# Side-chain swaps in a nanobody against a putative AAA+ ATPase from *Mycoplasmopsis glycophila*

Target sequence: MENIIFNELRIRGYNVDVGVVIHRTEQEYKQLEIDFVAEKHNQKIYIQSALNLDDPAKLQQETKSLLALNDFFKKIVIVKNYSKTRIDQNGIIYMGLFEFLLNDEL

Starting nanobody (both chains are numbered sequentially, without an antibody numbering scheme): QVQLQESGGGLVQAGGSLRLSCAASGNTSSIFSMGWYRQAPGKEREFVAGIMESGTKYADSVKGRFTISRDNAKNTVYLQMNSLKPEDTAVYYCAALLRVNVRWYWGQGTQVTVSS

Predicted complex (target, then binder):
Amino acid sequence: MENIIFNELRIRGYNVDVGVVIHRTEQEYKQLEIDFVAEKHNQKIYIQSALNLDDPAKLQQETKSLLALNDFFKKIVIVKNYSKTRIDQNGIIYMGLFEFLLNDEL
Amino acid sequence: QVQLQESGGGLVQAGGSLRLSCAASGNTSSIFSMGWYRQAPGKEREFVAGIMESGTKYADSVKGRFTISRDNAKNTVYLQMNSLKPEDTAVYYCAALLRVNVRWYWGQGTQVTVSS
Repeated sequence: MENIIFNELRIRGYNVDVGVVIHRTEQEYKQLEIDFVAEKHNQKIYIQSALNLDDPAKLQQETKSLLALNDFFKKIVIVKNYSKTRIDQNGIIYMGLFEFLLNDEL
Repeated sequence: QVQLQESGGGLVQAGGSLRLSCAASGNTSSIFSMGWYRQAPGKEREFVAGIMESGTKYADSVKGRFTISRDNAKNTVYLQMNSLKPEDTAVYYCAALLRVNVRWYWGQGTQVTVSS
């Protein structure tokens, strides 16, 4: 799944890299990873990939790095199973893999 | 779709203040979040401030000097910019993220020039 997402972003003309964000808690600093940081002209988009959204703990893990970002650039979780595009209360966008591939606008 | 109209830009001396406005029209009930971004010549567009129902965020470079606020009755967001510096010189863009199609909509921008 990650190779499909990477190749599609490159075909669309994005510069794609792995993201790192520093998250501070009361006790420690943690280094969190973002699967894809896609940049093109005046756009920046943060993308995580997930197989499904059924496990709340796994969902929290996948979104933790996106929530640590101090900006309002687009934050997307691409989900392998069938999921309609939606935005949660924190501004994280959930998008199905096939919807991502069929719709070339991010 | 939504249309965004920025206003309030101009020339100001360092240490001065400006207030930017962004009026939204069209499918405004679908707006999830709004924000301000800026772009200086030869640089990438950078985040300045954003607002959504759950709160606000600010870039570190403007925290404590800029305040974003929203008037829901007028579908307008404001950026109060205090203690302006020459480094704040840029075109300021308003942006809105719509819930219905998960797309960003951008205004045409307003120039802010801070002279030393």

Every structure and every effect on binding described here comes from computation, not experiment.

## Tyrosine in place of Ser33, valine in place of Met52

The mutant with tyrosine in place of Ser33 and valine in place of Met52 should bind the target less avidly than the starting nanobody, which remains our working design.

Ser33 in CDR1 and Met52 in CDR2 both lie against the target's Phe72, and Met52 also reaches the target's Asn90. Tyrosine adds bulk, while valine is shorter and stiffer than methionine. The mutant has no reliable modelled placement, so we cannot see which swap causes the trouble.

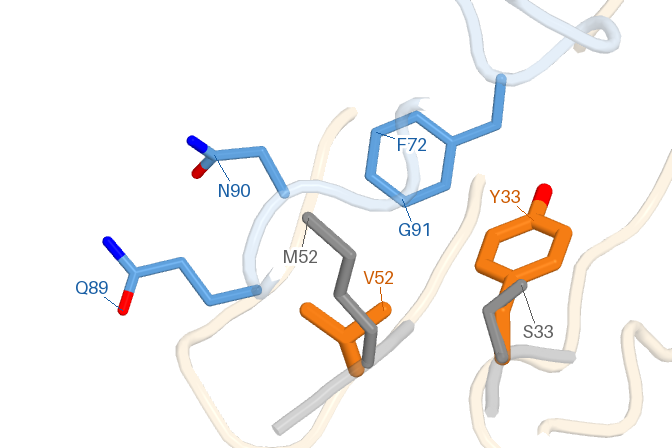
Valine in place of Met52 and tyrosine in place of Ser33 near the target's Phe72 and Asn90, with old side chains gray, new ones orange and target residues blue. The close-ups each come from a single predicted structure, whose polar contacts are dashed; the description keeps to bonds found in a majority of the models.

## Asparagine in place of Phe32, tyrosine in place of Met52

Set asparagine in place of Phe32 and tyrosine in place of Met52 against the working design, and the predicted advantage goes to the working design.

The CDR1 ring of Phe32 rests on the target's Ile87, Gln89 and Gly91. Asparagine offers that patch little nonpolar surface, and tyrosine may adapt less readily than methionine beside the target's Phe72. Both ideas are inferences, since the mutant's position is uncertain.

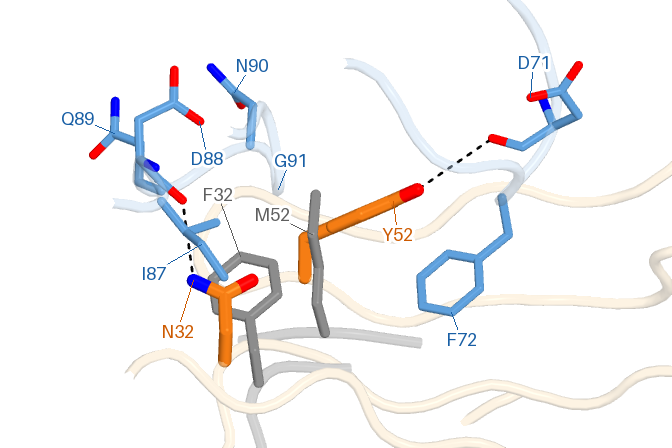
Tyrosine in place of Met52 and asparagine in place of Phe32, with the target's Phe72 and Ile87 through Gly91.

## Leucine in place of Phe32, arginine in place of Lys57

The model suggests that leucine in place of Phe32 and arginine in place of Lys57 leave affinity lower than before.

Lys57 in CDR2 hydrogen-bonds to the backbone of the target's Leu69 and leans on the target's Phe72. Arginine keeps the charge but has a broader tip, and leucine stays hydrophobic but lacks a flat face. No dependable complex emerges, so we learn only that two conservative swaps can be costly together.

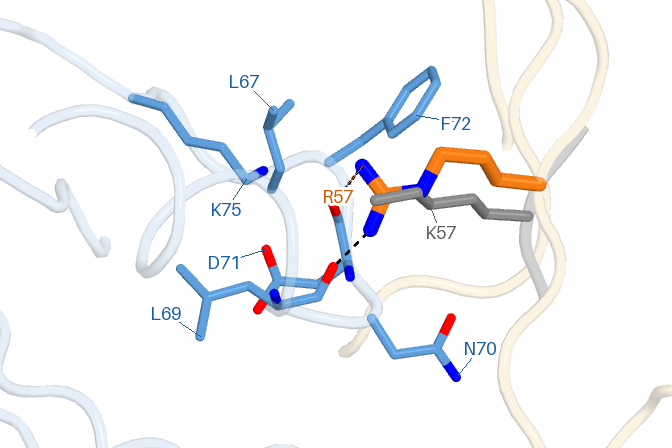
Arginine in place of Lys57, near the target's Leu69, Asn70 and Phe72.

## Isoleucine in place of Leu98

If we introduce isoleucine in place of Leu98, we expect binding to hold about steady.

Neither side chain at this CDR3 position keeps a lasting contact with the target, which probably explains the indifference. Elsewhere, the binder's Ser54 gains a hydrogen bond to the backbone of the target's Gln89, with no evident benefit. We keep leucine.

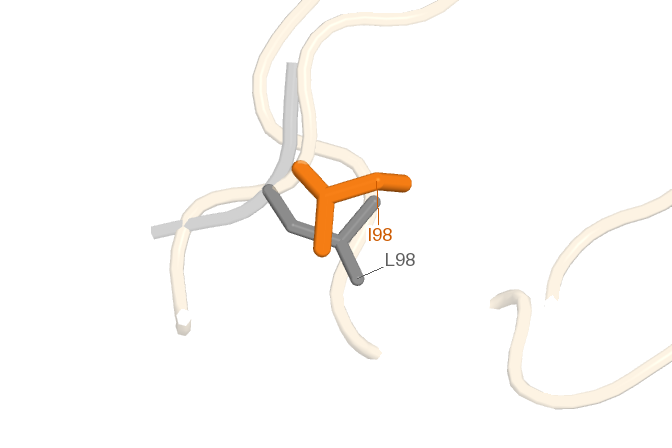
Isoleucine in place of Leu98, with no target residue near enough to draw.

## Aspartate in place of Phe32, phenylalanine in place of Trp104

The mutant with aspartate in place of Phe32 and phenylalanine in place of Trp104 should bind less avidly than the working design.

Trp104 in CDR3 sits against the target's Phe72 and Lys74, and phenylalanine offers them a smaller ring. Aspartate brings a charge to the spot beside the target's Ile87, where shedding water could be expensive. The model cannot place this mutant with confidence, and the swaps cannot be judged separately.

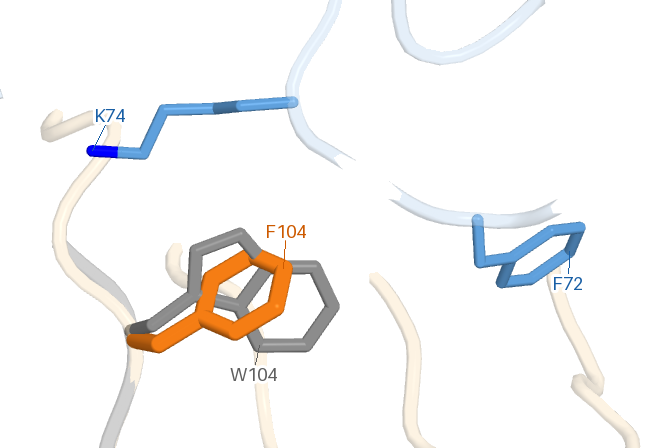
Phenylalanine in place of Trp104, laid onto the earlier design's pose beside the target's Phe72 and Lys74.

## Phenylalanine in place of Val102

With phenylalanine in place of Val102, the predicted advantage in binding goes to the mutant, which becomes the working design.

Val102 in CDR3 makes a backbone hydrogen bond to the target's Lys74 and touches the target's Ile93. Phenylalanine keeps both and extends across the target's Thr85, Arg86 and Ile87. The ring probably helps by covering strand surface that valine is too short to reach. Nearby, the binder's Arg103 now packs against its salt-bridge partner, the target's Glu105, while the binder's Leu97 eases away from the target's Ile87.

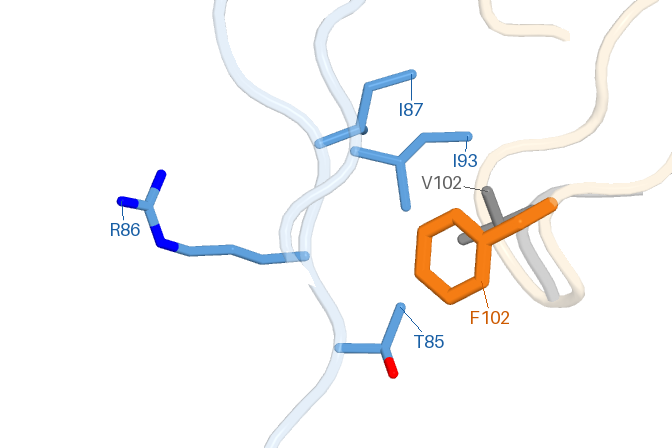
Phenylalanine in place of Val102, with the target's Thr85, Arg86, Ile87 and Ile93.

## Glutamine in place of Gly50

The model suggests that glutamine in place of Gly50 leaves affinity far lower than before.

Gly50 in CDR2 only grazes the target's Phe72, and the mutant finds no convincing placement. A light contact can still matter: having no side chain, glycine may provide the space that the target's ring occupies.

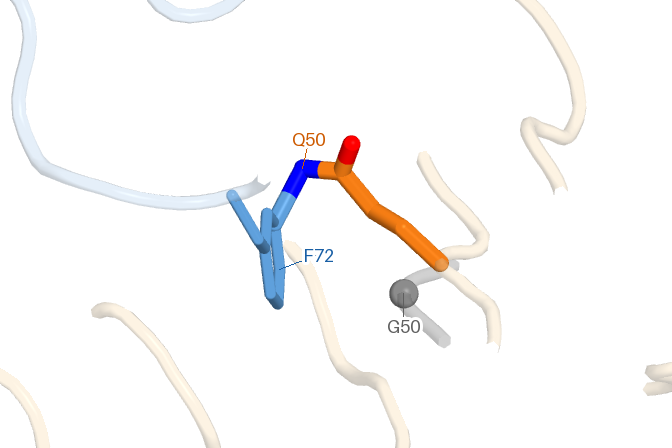
Glutamine in place of Gly50, beside the target's Phe72.

## Asparagine in place of Ser54, arginine in place of Lys57, glutamate in place of Leu97

If we introduce asparagine in place of Ser54, arginine in place of Lys57 and glutamate in place of Leu97, we expect much looser binding.

In the working design, Ser54 and Lys57 of CDR2 hydrogen-bond to the target's backbone at Gln89 and Leu69, respectively. Leu97 of CDR3 brushes the target's Lys74 and Ile87. Reshaping two hydrogen-bonding groups and adding a charge near a nonpolar patch could each hurt, but the complex is too uncertain to tell.

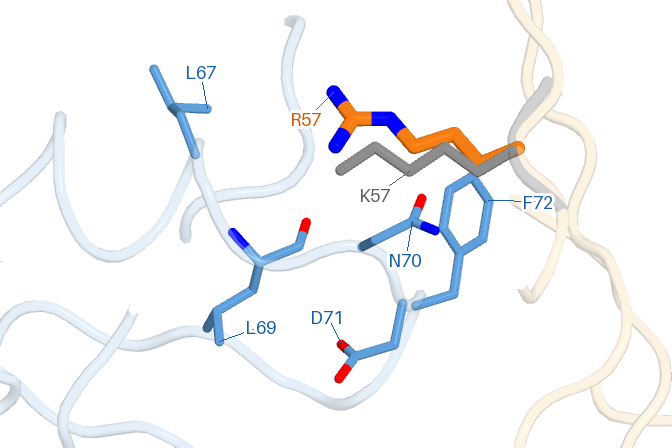
Arginine in place of Lys57, laid onto the earlier design's pose near the target's Leu69 and Phe72.

## Phenylalanine in place of Gly50

The mutant with phenylalanine in place of Gly50 should bind far less avidly than the working design.

One might imagine the new ring stacking on the target's Phe72, but no trustworthy arrangement appears. Both a polar and an aromatic side chain now fare badly here, which points toward a shortage of room.

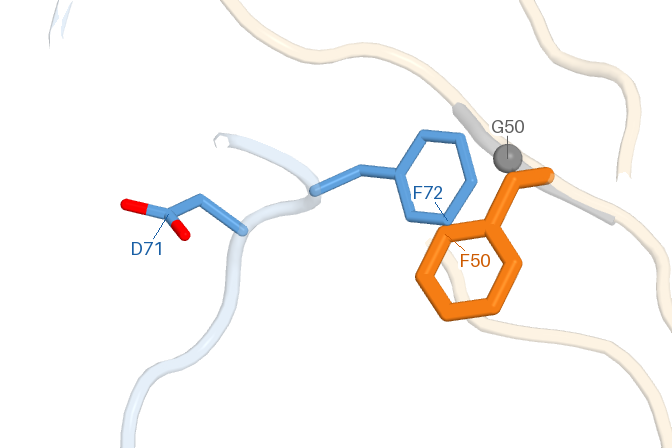
Phenylalanine in place of Gly50, near the target's Asp71 and Phe72.

## Aspartate in place of Gly50, tyrosine in place of Phe102

Compare aspartate in place of Gly50 and tyrosine in place of Phe102 with the working design, and the working design has a large predicted advantage.

Aspartate puts bulk and charge beside the target's Phe72. Tyrosine adds a hydroxyl to the ring covering the target's Ile87 and Ile93. The mutant's placement is unresolved, and since the swap at position 50 could explain the whole loss, we learn little about tyrosine.

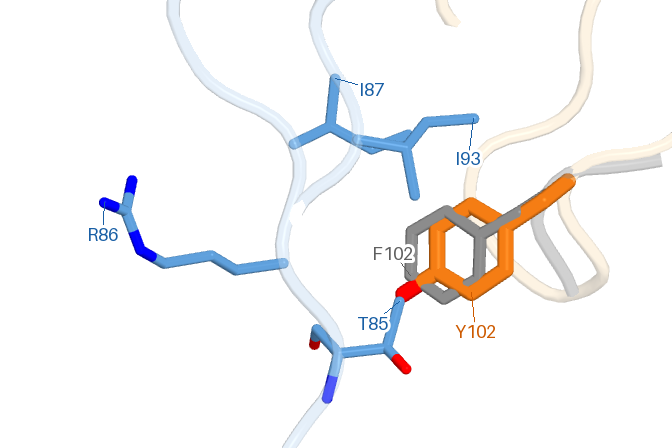
Tyrosine in place of Phe102, with the target's Thr85, Arg86, Ile87 and Ile93.

## Leucine in place of Phe32, tyrosine in place of Lys57

The model suggests that leucine in place of Phe32 and tyrosine in place of Lys57 leave affinity much lower than before.

Leucine removes the ring lying on the target's Ile87 and Gly91, and tyrosine removes the amine that bonds to the target's Leu69 backbone. With no credible complex to inspect, either loss could be responsible.

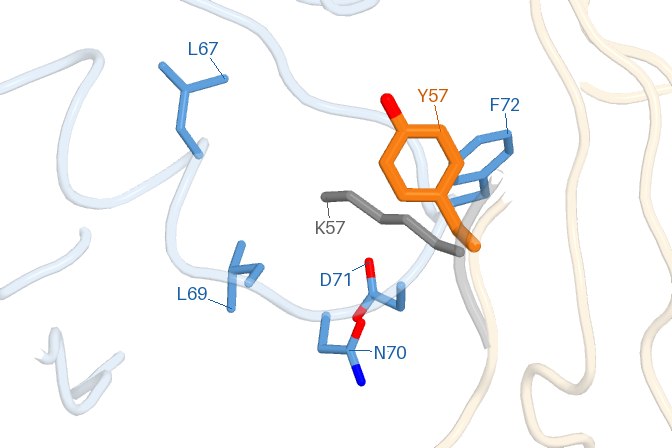
Tyrosine in place of Lys57, laid onto the earlier design's pose near the target's Leu69, Asn70 and Phe72.

## Asparagine in place of Phe32

If we introduce asparagine in place of Phe32 on its own, we expect far looser binding.

The model again loses confidence in where the nanobody sits, and here a single swap is responsible. A small amide is evidently a poor substitute for the ring on the target's Ile87 and Gly91. Glycine leaves its backbone exposed, which plausibly makes a good seat for a flat side chain.

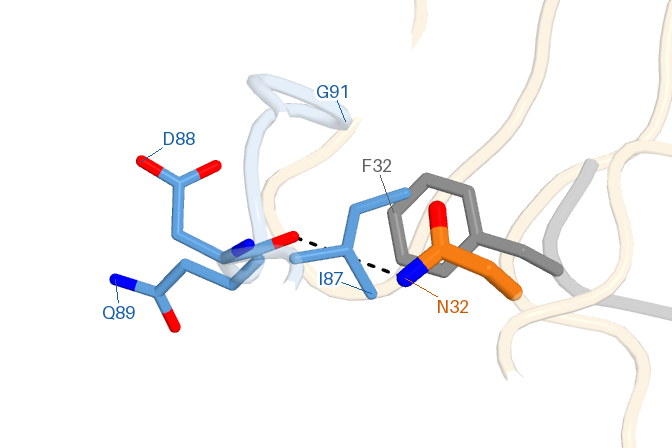
Asparagine in place of Phe32, near the target's Ile87, Gln89 and Gly91.

## Tyrosine in place of Phe32, aspartate in place of Ser54, glycine in place of Phe102

The mutant with tyrosine in place of Phe32, aspartate in place of Ser54 and glycine in place of Phe102 should bind far less avidly than the working design.

Glycine removes the ring that improved the modelled binding at position 102. Aspartate lacks the hydroxyl with which Ser54 can donate a hydrogen bond to the target's Gln89 backbone. Tyrosine retains a ring at position 32, but without a reliable structure we cannot say whether it is tolerated.

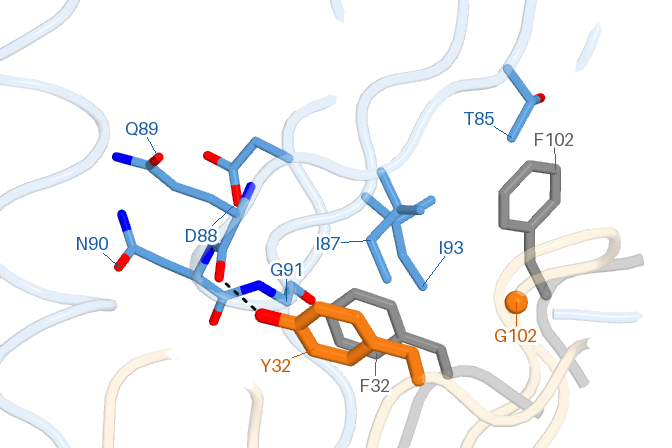
Tyrosine in place of Phe32 and glycine in place of Phe102, near the target's Thr85, Ile87, Gly91 and Ile93.

## Lysine in place of Arg99, glutamate in place of Trp104

With lysine in place of Arg99 and glutamate in place of Trp104, a large predicted advantage goes to the mutant. Both CDR3 swaps enter the working design.

Lys99 just skims the target's Ile87, as arginine does. Glu104 gives up tryptophan's contact with the target's Phe72 but still lies against the target's Lys74. A negative charge may suit that lysine, although no salt bridge is modelled. The contacts do not explain so large a gain, and neither swap can take sole credit.

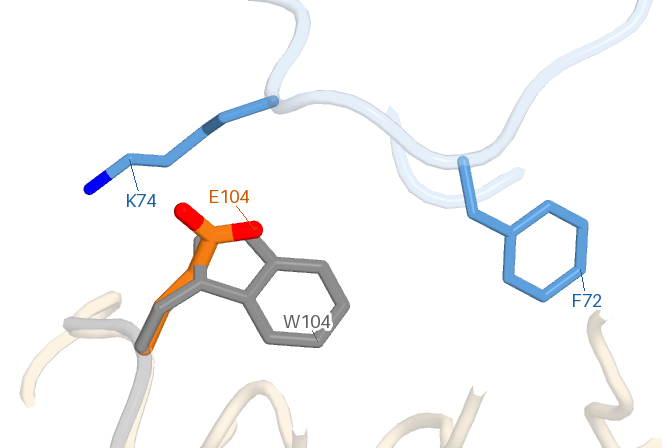
Glutamate in place of Trp104, with the target's Phe72 and Lys74.

## Glycine in place of Ala59

The model suggests that glycine in place of Ala59 leaves affinity about where it was.

This CDR2 position makes only glancing contact with the target's Asn70, before and after, so the methyl group seems to contribute little. Alanine stays.

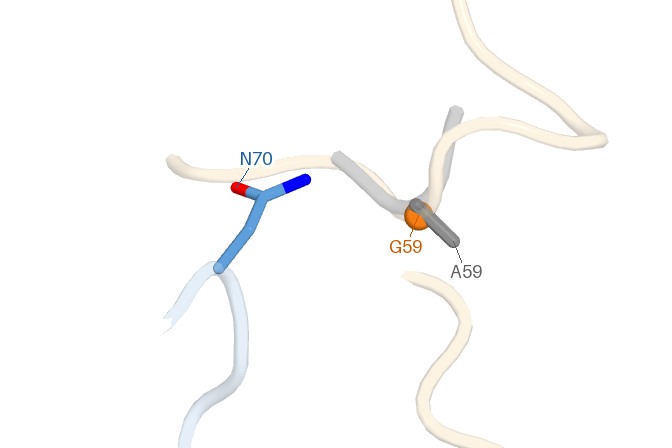
Glycine in place of Ala59, beside the target's Asn70.

## Isoleucine in place of Phe32, histidine in place of Gly50, leucine in place of Ser54

If we introduce isoleucine in place of Phe32, histidine in place of Gly50 and leucine in place of Ser54, we expect much looser binding.

Together they remove the ring from the target's Ile87 and Gly91, probably crowd the target's Phe72, and eliminate the hydroxyl near the target's Gln89. No well-defined complex results, so the blame cannot be divided.

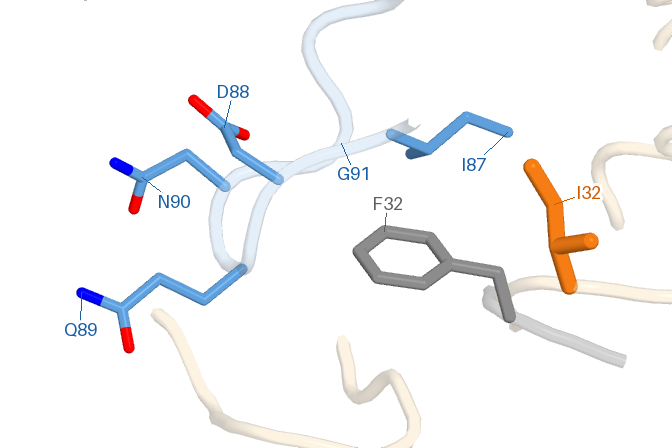
Isoleucine in place of Phe32, with the target's Ile87 through Gly91.

## Glutamine in place of Gly50, alongside Lys99 and Glu104

The mutant with glutamine in place of Gly50, now carrying Lys99 and Glu104, should bind far less avidly than the working design.

Its placement is again unreliable. The CDR3 changes do not rescue this swap, consistent with a local need for space beside the target's Phe72.

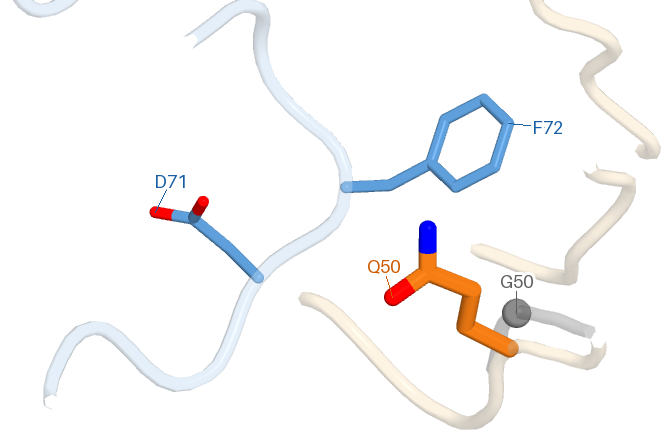
Glutamine in place of Gly50, near the target's Asp71 and Phe72.

## Histidine in place of Ser33, histidine in place of Tyr58, glutamine in place of Arg103

With histidine in place of Ser33, histidine in place of Tyr58 and glutamine in place of Arg103, the predicted advantage goes to the mutant. All three swaps are kept.

His33 still contacts the target's Phe72, so a ring can fit here. His58 in CDR2 preserves the backbone hydrogen bond to the target's Asn70, which needs no particular side chain. Gln103 in CDR3 trades arginine's packing and salt bridge with the target's Glu105 for a hydrogen bond to the target's Leu106 backbone. Meanwhile, the binder's Phe32 regains contact with the target's Gln89, and the binder's Ser54 loses its bond there. Which swap drives the gain is unknown.

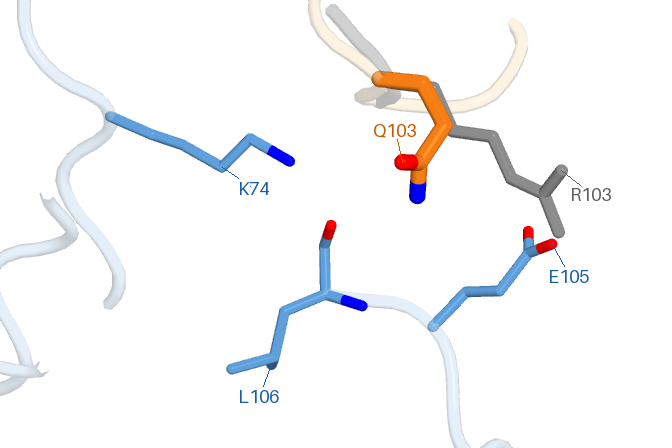
Glutamine in place of Arg103, with the target's Lys74, Glu105 and Leu106.

## The resulting nanobody

This mutant is the best overall, carrying His33, His58, Lys99, Phe102, Gln103 and Glu104. It has a confidently modelled interface and is predicted to bind far better than the starting nanobody.

Final sequence: QVQLQESGGGLVQAGGSLRLSCAASGNTSSIFHMGWYRQAPGKEREFVAGIMESGTKHADSVKGRFTISRDNAKNTVYLQMNSLKPEDTAVYYCAALLKVNFQEYWGQGTQVTVSS

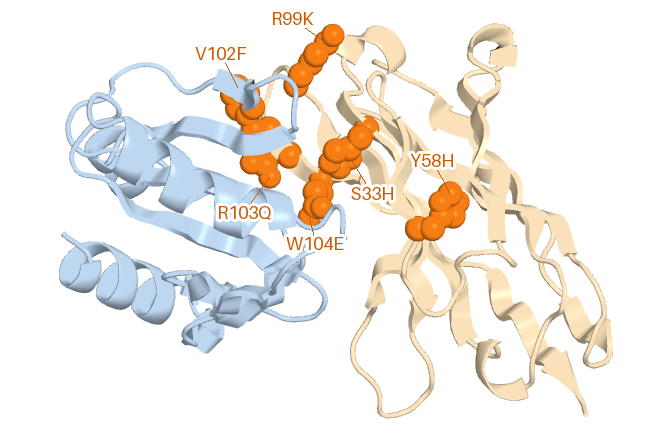
The whole final complex, with the target pale blue, the binder pale orange and side chains that differ from the start as orange spheres.

## What this target wants from a binder

The predictions favor enclosing the target's loop around Phe72. The binder's His33, Met52 and Lys57 gather around that ring with framework residues Tyr37 and Phe47, while Gly50 appears to leave it room. The binder's Tyr37, Lys57 and position 58 also anchor this loop by hydrogen bonds, and framework Gln39 bonds to the target's Asn42. The framework positions are untested, including the binder's Glu44, which sits near the like charge of the target's Glu39.

The predictions also favor phenylalanine at binder positions 32 and 102, covering the target's strand surface around Ile87, Gly91 and Ile93. Near the target's Lys74 and C-terminus, polar Gln103 and acidic Glu104 belong to the favored combinations, though neither is tested alone. Positions 59 and 98 tolerate the small swaps tried.

The clearest things to avoid, by these predictions, are a side chain at position 50 and a small polar residue at position 32. Replacing Met52, Ser54 or Lys57 also accompanies predicted losses, but only together with other swaps, so the case for keeping them is less certain.